# Side-chain replacements in a minibinder against a carrier domain-containing protein

The target was a carrier domain-containing protein from a Planctomycetota bacterium.

Target sequence: MSENRRSREDVLQGVRDCLVHALGVEPDQVREETLLAKDLGAASIDVLDVMFRLNKHFGLSIKFSEVQSQLLGGLTPEAFFNEDRTVSPRGYERIRELVPTFDPAQLDEPLTEERLFEFFRVSHLVDLIKQKLVQKAG

Starting binder: EEFEKQKHLRAKNDDLKVDVYFYKEDGKLKIMLYIYERDDDDDDDDDFRIVGLFYYTIPSDDEEVWIKEYKKTKKKFEKLIKDFEENNQ

The two are predicted to dock like this:
Amino acid sequence: MSENRRSREDVLQGVRDCLVHALGVEPDQVREETLLAKDLGAASIDVLDVMFRLNKHFGLSIKFSEVQSQLLGGLTPEAFFNEDRTVSPRGYERIRELVPTFDPAQLDEPLTEERLFEFFRVSHLVDLIKQKLVQKAG
Amino acid sequence: EEFEKQKHLRAKNDDLKVDVYFYKEDGKLKIMLYIYERDDDDDDDDDFRIVGLFYYTIPSDDEEVWIKEYKKTKKKFEKLIKDFEENNQ
């Protein structure tokens, strides 16, 4: 228990360091609940920079498909998206799990795949990295 | 130098392909990032699958801001893909 708690804290600190270097943000802006896009201003190629730094820092080979899978939360892409690539009702339910304050009624237009990153939190990165580190060790 | 409607950056290696598009929409600059990964079992370049689609809208209609943002993004992209293509010796 104690070692696992410190391990998560160590992973969070590593993620924080990578985000600070990639995005130029202050360390105290990076918390588990922090949204990478909205709160830290991560955009387009920042996603590449962050991923490359995380892989280098932790000695991992995280693929972008694994980040996508983390967002989908066990739903297949066919369940998450409609045929026209807008987010399905079940996809919106998943997004509310990621960001409980999300309100689809306030959208100007239906969500599509290119906006999913807006719902990605620091905690989701930490979870993925811890999962990958356990797999590597095992 | 006036910013054109669309500019494009691209990089590719054996496993990953990345496209970045810059275009005007509704009087604002949009930056779109497409990320593709190759299937593990296939070495054919035509078998890349899209695995990420990210966008960002610059909240400005000032073309000097757009040009600066493009140049900044281009320099960062070029630095990032250098390690990407060289595979860390």

None of these binders was made or assayed; all structures and binding effects are predictions.

## 1. E37D, L53R, F54T, F77M

Relative to the starting baseline, E37D, L53R, F54T and F77M gave a predicted loss. The binder's shorter D37 lost its hydrogen bonds to target F64 and S65, and T54 left target V47 and F117. Binder R53 gained a salt bridge to target E113 and M77 still met target I45, but the binder shifted position.

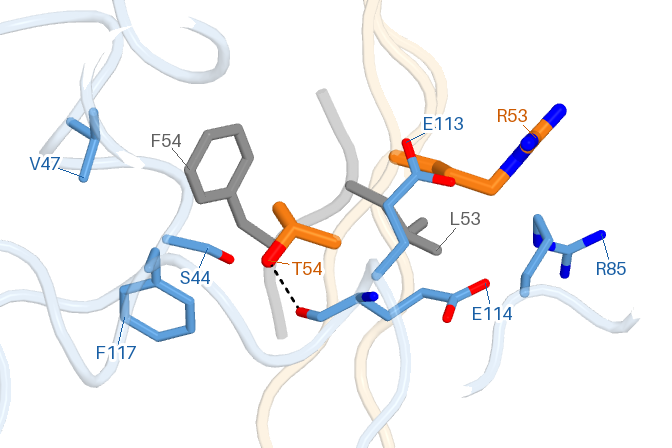
F54T and L53R near target V47, E113, E114 and F117, with old side chains gray, new ones orange and target residues blue. These views use one predicted model apiece and draw its polar contacts as dashes; the text goes by what most predictions agree on, which may be fewer bonds.

## 2. L16F, L53K, F54I, L80F

The replacements L16F, L53K, F54I and L80F were predicted to weaken binding. On the binder's sheet, F16 lost target F52 and F64, and K53 no longer rested against target E114. Binder I54 and F80 kept their partners, so the lost packing may explain the result.

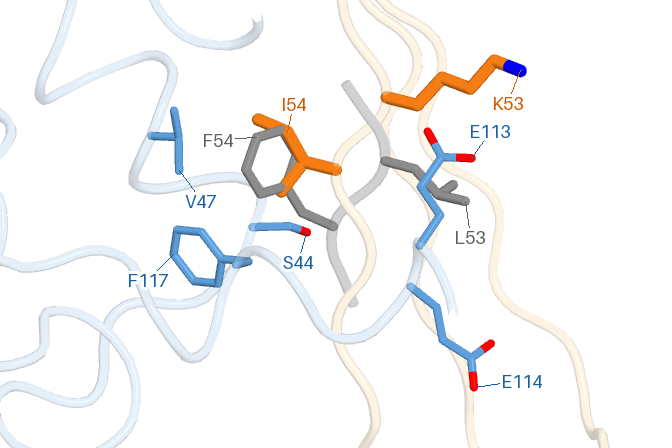
F54I and L53K near target V47, E113, E114 and F117.

## 3. E2P, Y55K

E2P with Y55K gave a predicted gain and became the baseline. In the binder's fourth strand, Y55 had lain against target E114 and R115; K55 kept the E114 contact and added a backbone-to-backbone hydrogen bond with it. Binder position 2 made no steady contact, making K55 the likelier contributor, though neither replacement was tried alone.

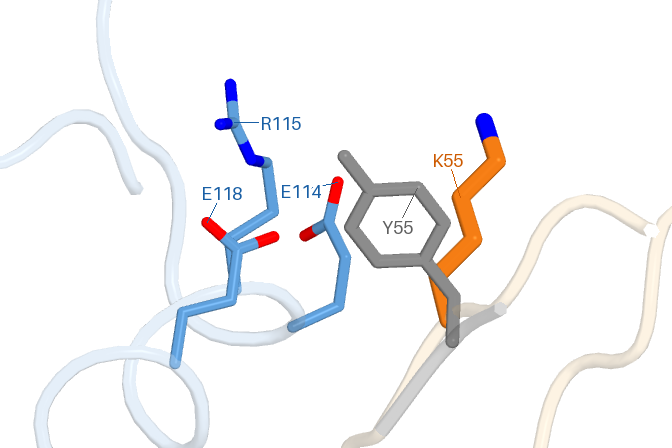
Y55K beside target E114, R115 and E118.

## 4. Y56A, D83R

With Y56A and D83R, the mutant was less likely to bind, by the model. R83, on the binder's helix, formed a salt bridge with target D49 but approached the target's positively charged R53. Removing the binder's Y56 ring also cost its contact with target A43.

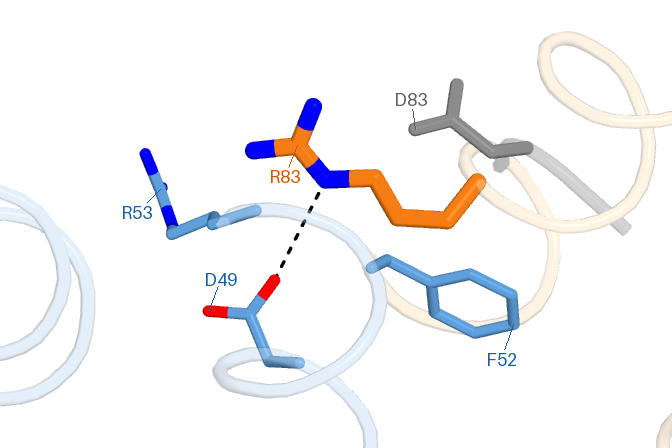
D83R near target D49, F52 and R53, with the old binder overlaid on the new pose.

## 5. V18I, D83R

Pairing V18I with D83R was predicted to destabilize the complex. Binder I18 met target L48 as valine had, while R83 again sat near both D49 and R53 of the target. Repulsion may have offset the salt bridge, and binder L16 also lost target F64.

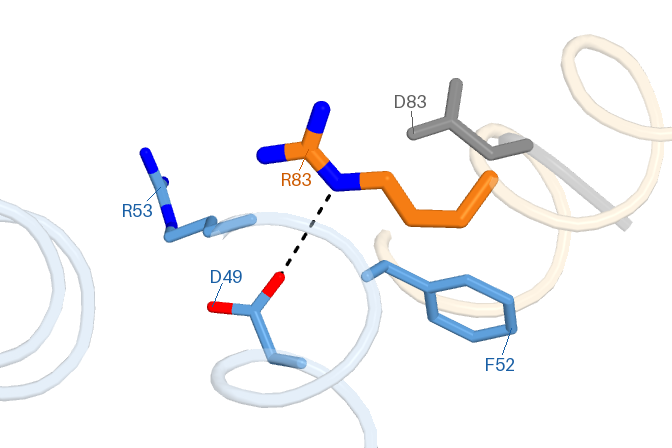
D83R with target D49, F52 and R53, the old binder superimposed on the new pose.

## 6. V18I, F77A

A large predicted loss followed V18I and F77A. From the binder's helix, F77 had covered target I45 and L48, whereas alanine only grazed I45. Binder I18 retained target L48, so a gap left by the ring was a plausible cause.

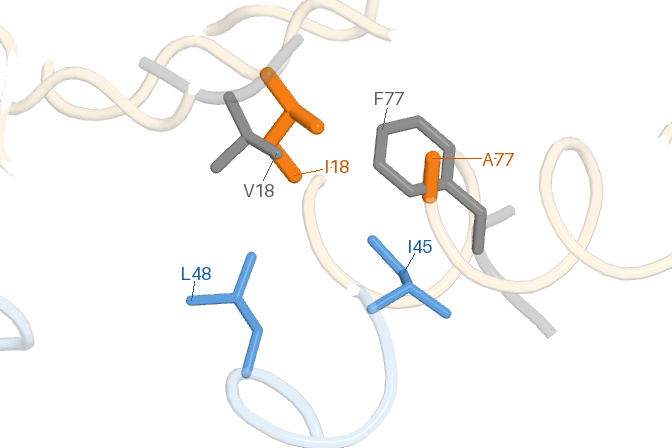
V18I and F77A beside target I45 and L48.

## 7. E37A, L80F

E37A and L80F made the mutant far less likely to bind, by the model. The binder could not be placed reliably, leaving its new contacts unknown. Alanine cannot supply the side-chain hydrogen bonds that binder E37 made to target F64 and S65, and a ring at binder position 80 may have fitted poorly beside target D49.

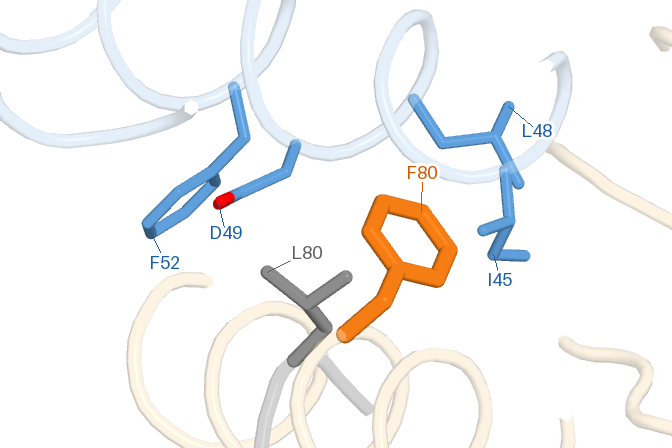
L80F with target I45, L48, D49 and F52.

## 8. V51Q, F77I

Binding was predicted to weaken with V51Q and F77I. In the binder's fourth strand, V51 had nestled against target F64 and S65, which the longer, polar glutamine merely brushed. Binder I77 kept target I45 but lost L48, and the binder moved, suggesting a poorer hydrophobic fit.

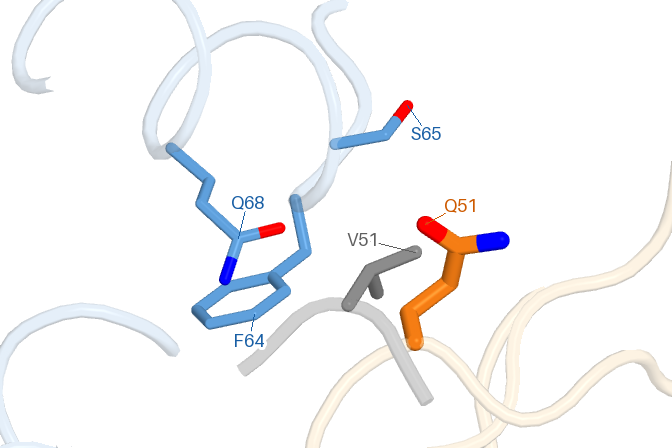
V51Q near target F64, S65 and Q68.

## 9. E4T, R38P, F84M, N87A

Together, E4T, R38P, F84M and N87A were predicted to stabilize the complex, and all entered the baseline. On the binder's helix, M84 kept the contact with target F52, and A87 and D83 joined it. Flexible methionine and small alanine may have accommodated that ring better. Binder positions 4 and 38 made no steady contact, though indirect effects remained possible.

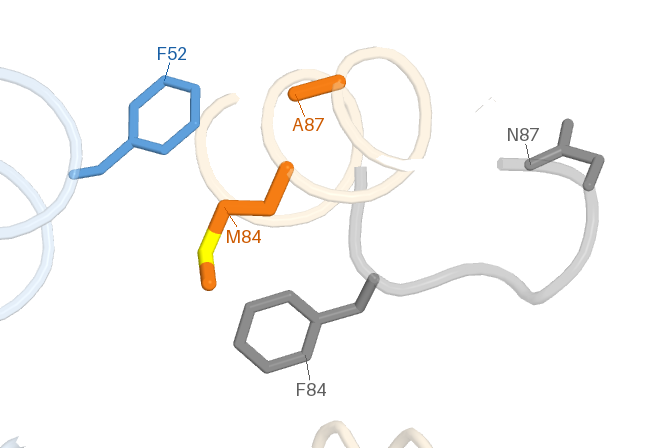
F84M and N87A around target F52, with the old binder overlaid on the new pose.

## 10. L16F, L53K, F54Y, D83S

The mutant carrying L16F, L53K, F54Y and D83S showed a predicted loss. Binder Y54 and S83 gained hydrogen bonds to target Q68 and D49, respectively. However, the binder shifted, its K53 scarcely reached target E114, and its L33 left target L48. The new bonds apparently did not make up for the disturbed packing.

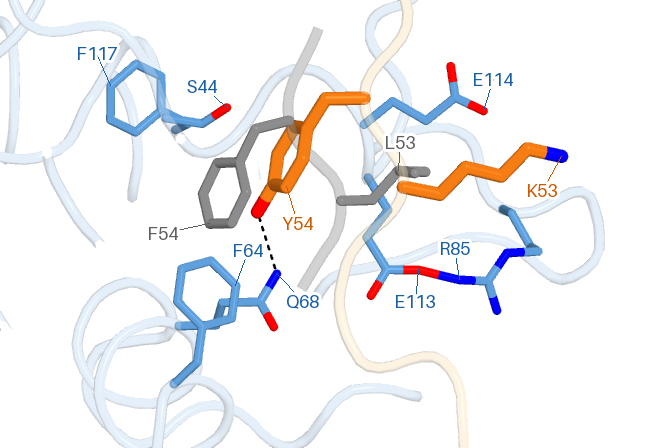
F54Y and L53K near target Q68, E113, E114 and F117.

## 11. F54L, F77A

F54L with F77A was predicted to weaken binding. Binder L54 kept target V47 and F117 and added S44 and F64, while A77 still touched target I45. These contacts did not explain the loss, although alanine buries less surface, and binder E37 and V51 lost packing against target F64.

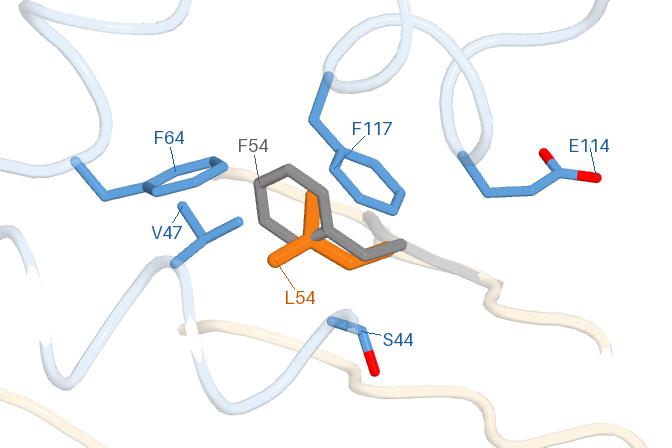
F54L among target S44, V47, F64 and F117.

## 12. D14K, D43P

D14K and D43P left predicted binding essentially unchanged, and the baseline stayed. Both lay in binder loops without steady target contact before or after, which probably explains why even a charge reversal mattered little.

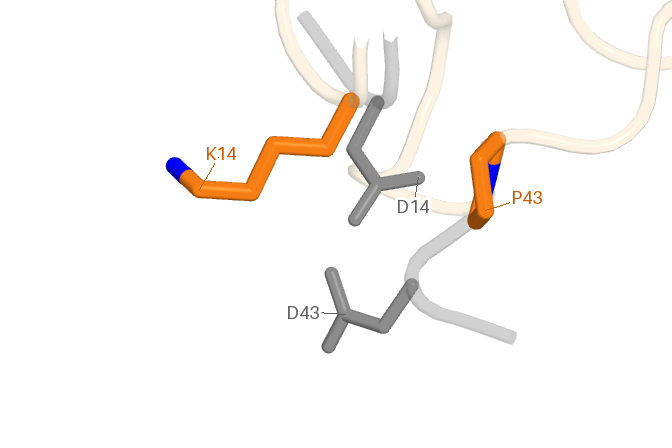
D14K and D43P, with no target residue near enough to draw.

## 13. F54I, L80I

With F54I and L80I, the mutant was about as likely to bind, by the model, and was not kept. Binder I54 preserved the contacts with target V47 and F117, while I80 held target L48 and D49 but lost F52. An aromatic ring thus seemed unnecessary at binder position 54.

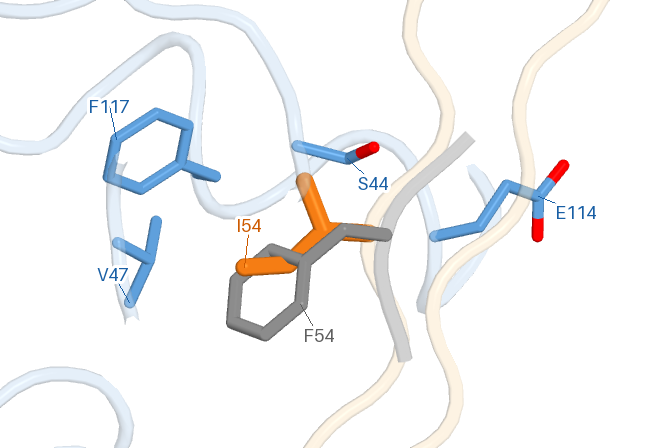
F54I beside target S44, V47 and F117.

## 14. L33V, R49N, D83Y, M84N

L33V, R49N, D83Y and M84N were predicted to destabilize the complex greatly. On the binder's sheet, the smaller V33 traded target L48 for S44, and position 49 lost its faint contacts. Binder Y83 spread over target F52, R53 and K56, while N84 set a polar amide against the F52 ring, probably a poor match. Binder K55 also lost its backbone hydrogen bond.

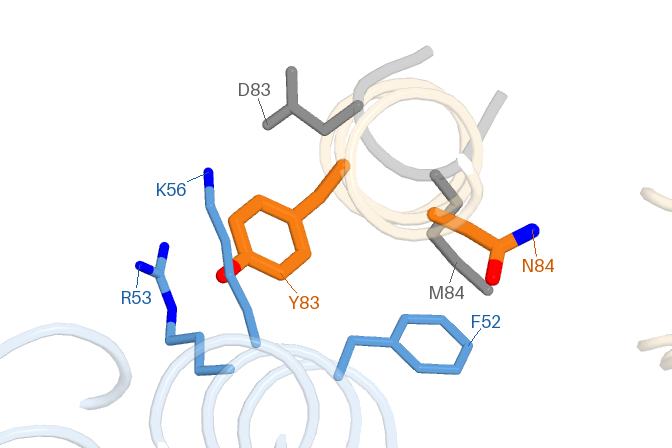
D83Y and M84N near target F52, R53 and K56.

## 15. E37D, F54M

The predicted effect of E37D and F54M was neutral, so the baseline remained. Binder D37 lost hold of target K63, F64 and S65, while M54 kept target V47 and F117 and also reached S44, L48 and F64. Wider packing may have compensated for the missing hydrogen bonds.

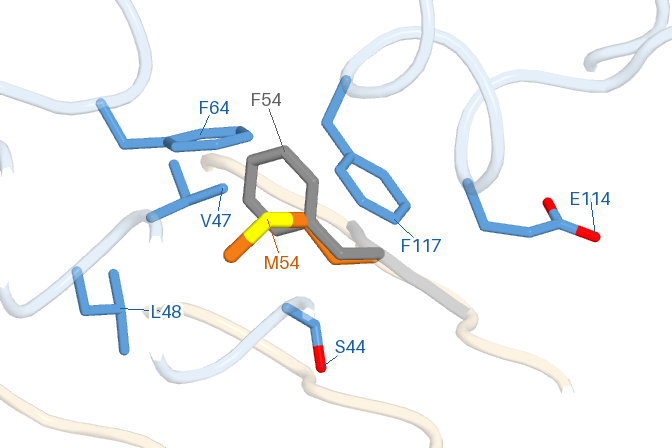
F54M among target S44, V47, L48, F64 and F117.

## 16. E37W, L53W, F54Y, K76H

Combining E37W, L53W, F54Y and K76H produced a large predicted loss. No trustworthy arrangement of the complex emerged, so any explanation is tentative. The tryptophans may have crowded the interface, and mostly uncharged histidine would poorly replace binder K76 in its salt bridge with target D46.

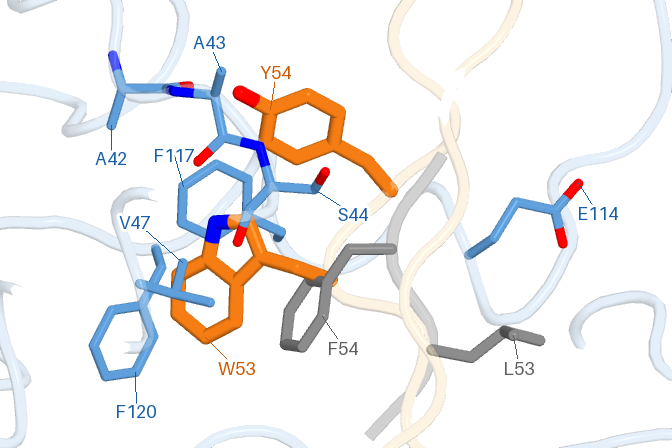
F54Y and L53W near target V47, E114 and F117, with the mutant overlaid on the baseline's pose.

## The final design

The best design was mutant 9, carrying E2P, E4T, R38P, Y55K, F84M and N87A, with a large predicted gain over the start.

Final binder: EPFTKQKHLRAKNDDLKVDVYFYKEDGKLKIMLYIYEPDDDDDDDDDFRIVGLFKYTIPSDDEEVWIKEYKKTKKKFEKLIKDMEEANQ

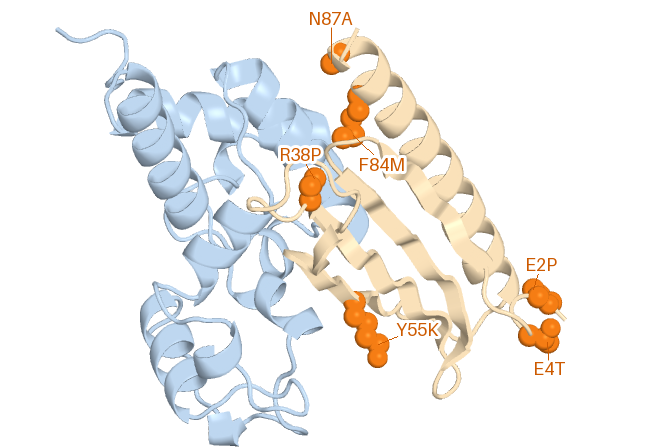
The final complex, with the target pale blue, the binder pale orange and side chains differing from the start as orange spheres.

## What this target wants from a binder

The predictions favored a hydrophobic face over target I45, V47, L48, F64 and F117, supplied by binder L16, V18, L33, I35, V51 and F54 on the sheet and F77 and L80 on the helix. Binder position 54 tolerated isoleucine or methionine, and position 80 isoleucine. Around target F52, the favored combination included binder M84 and A87.

The favored polar contacts were binder K55's backbone hydrogen bond to target E114, binder K76's salt bridge to target D46, and binder E37's hydrogen bonds to target F64 and S65, although these last were dispensable alongside F54M.

The predictions argued against shrinking binder F77, putting charge or bulk at L53, placing phenylalanine at 16 or 80, making 51 or 84 polar, or bringing arginine at 83 near target R53. Because every mutant combined replacements, these preferences for individual positions remain inferences.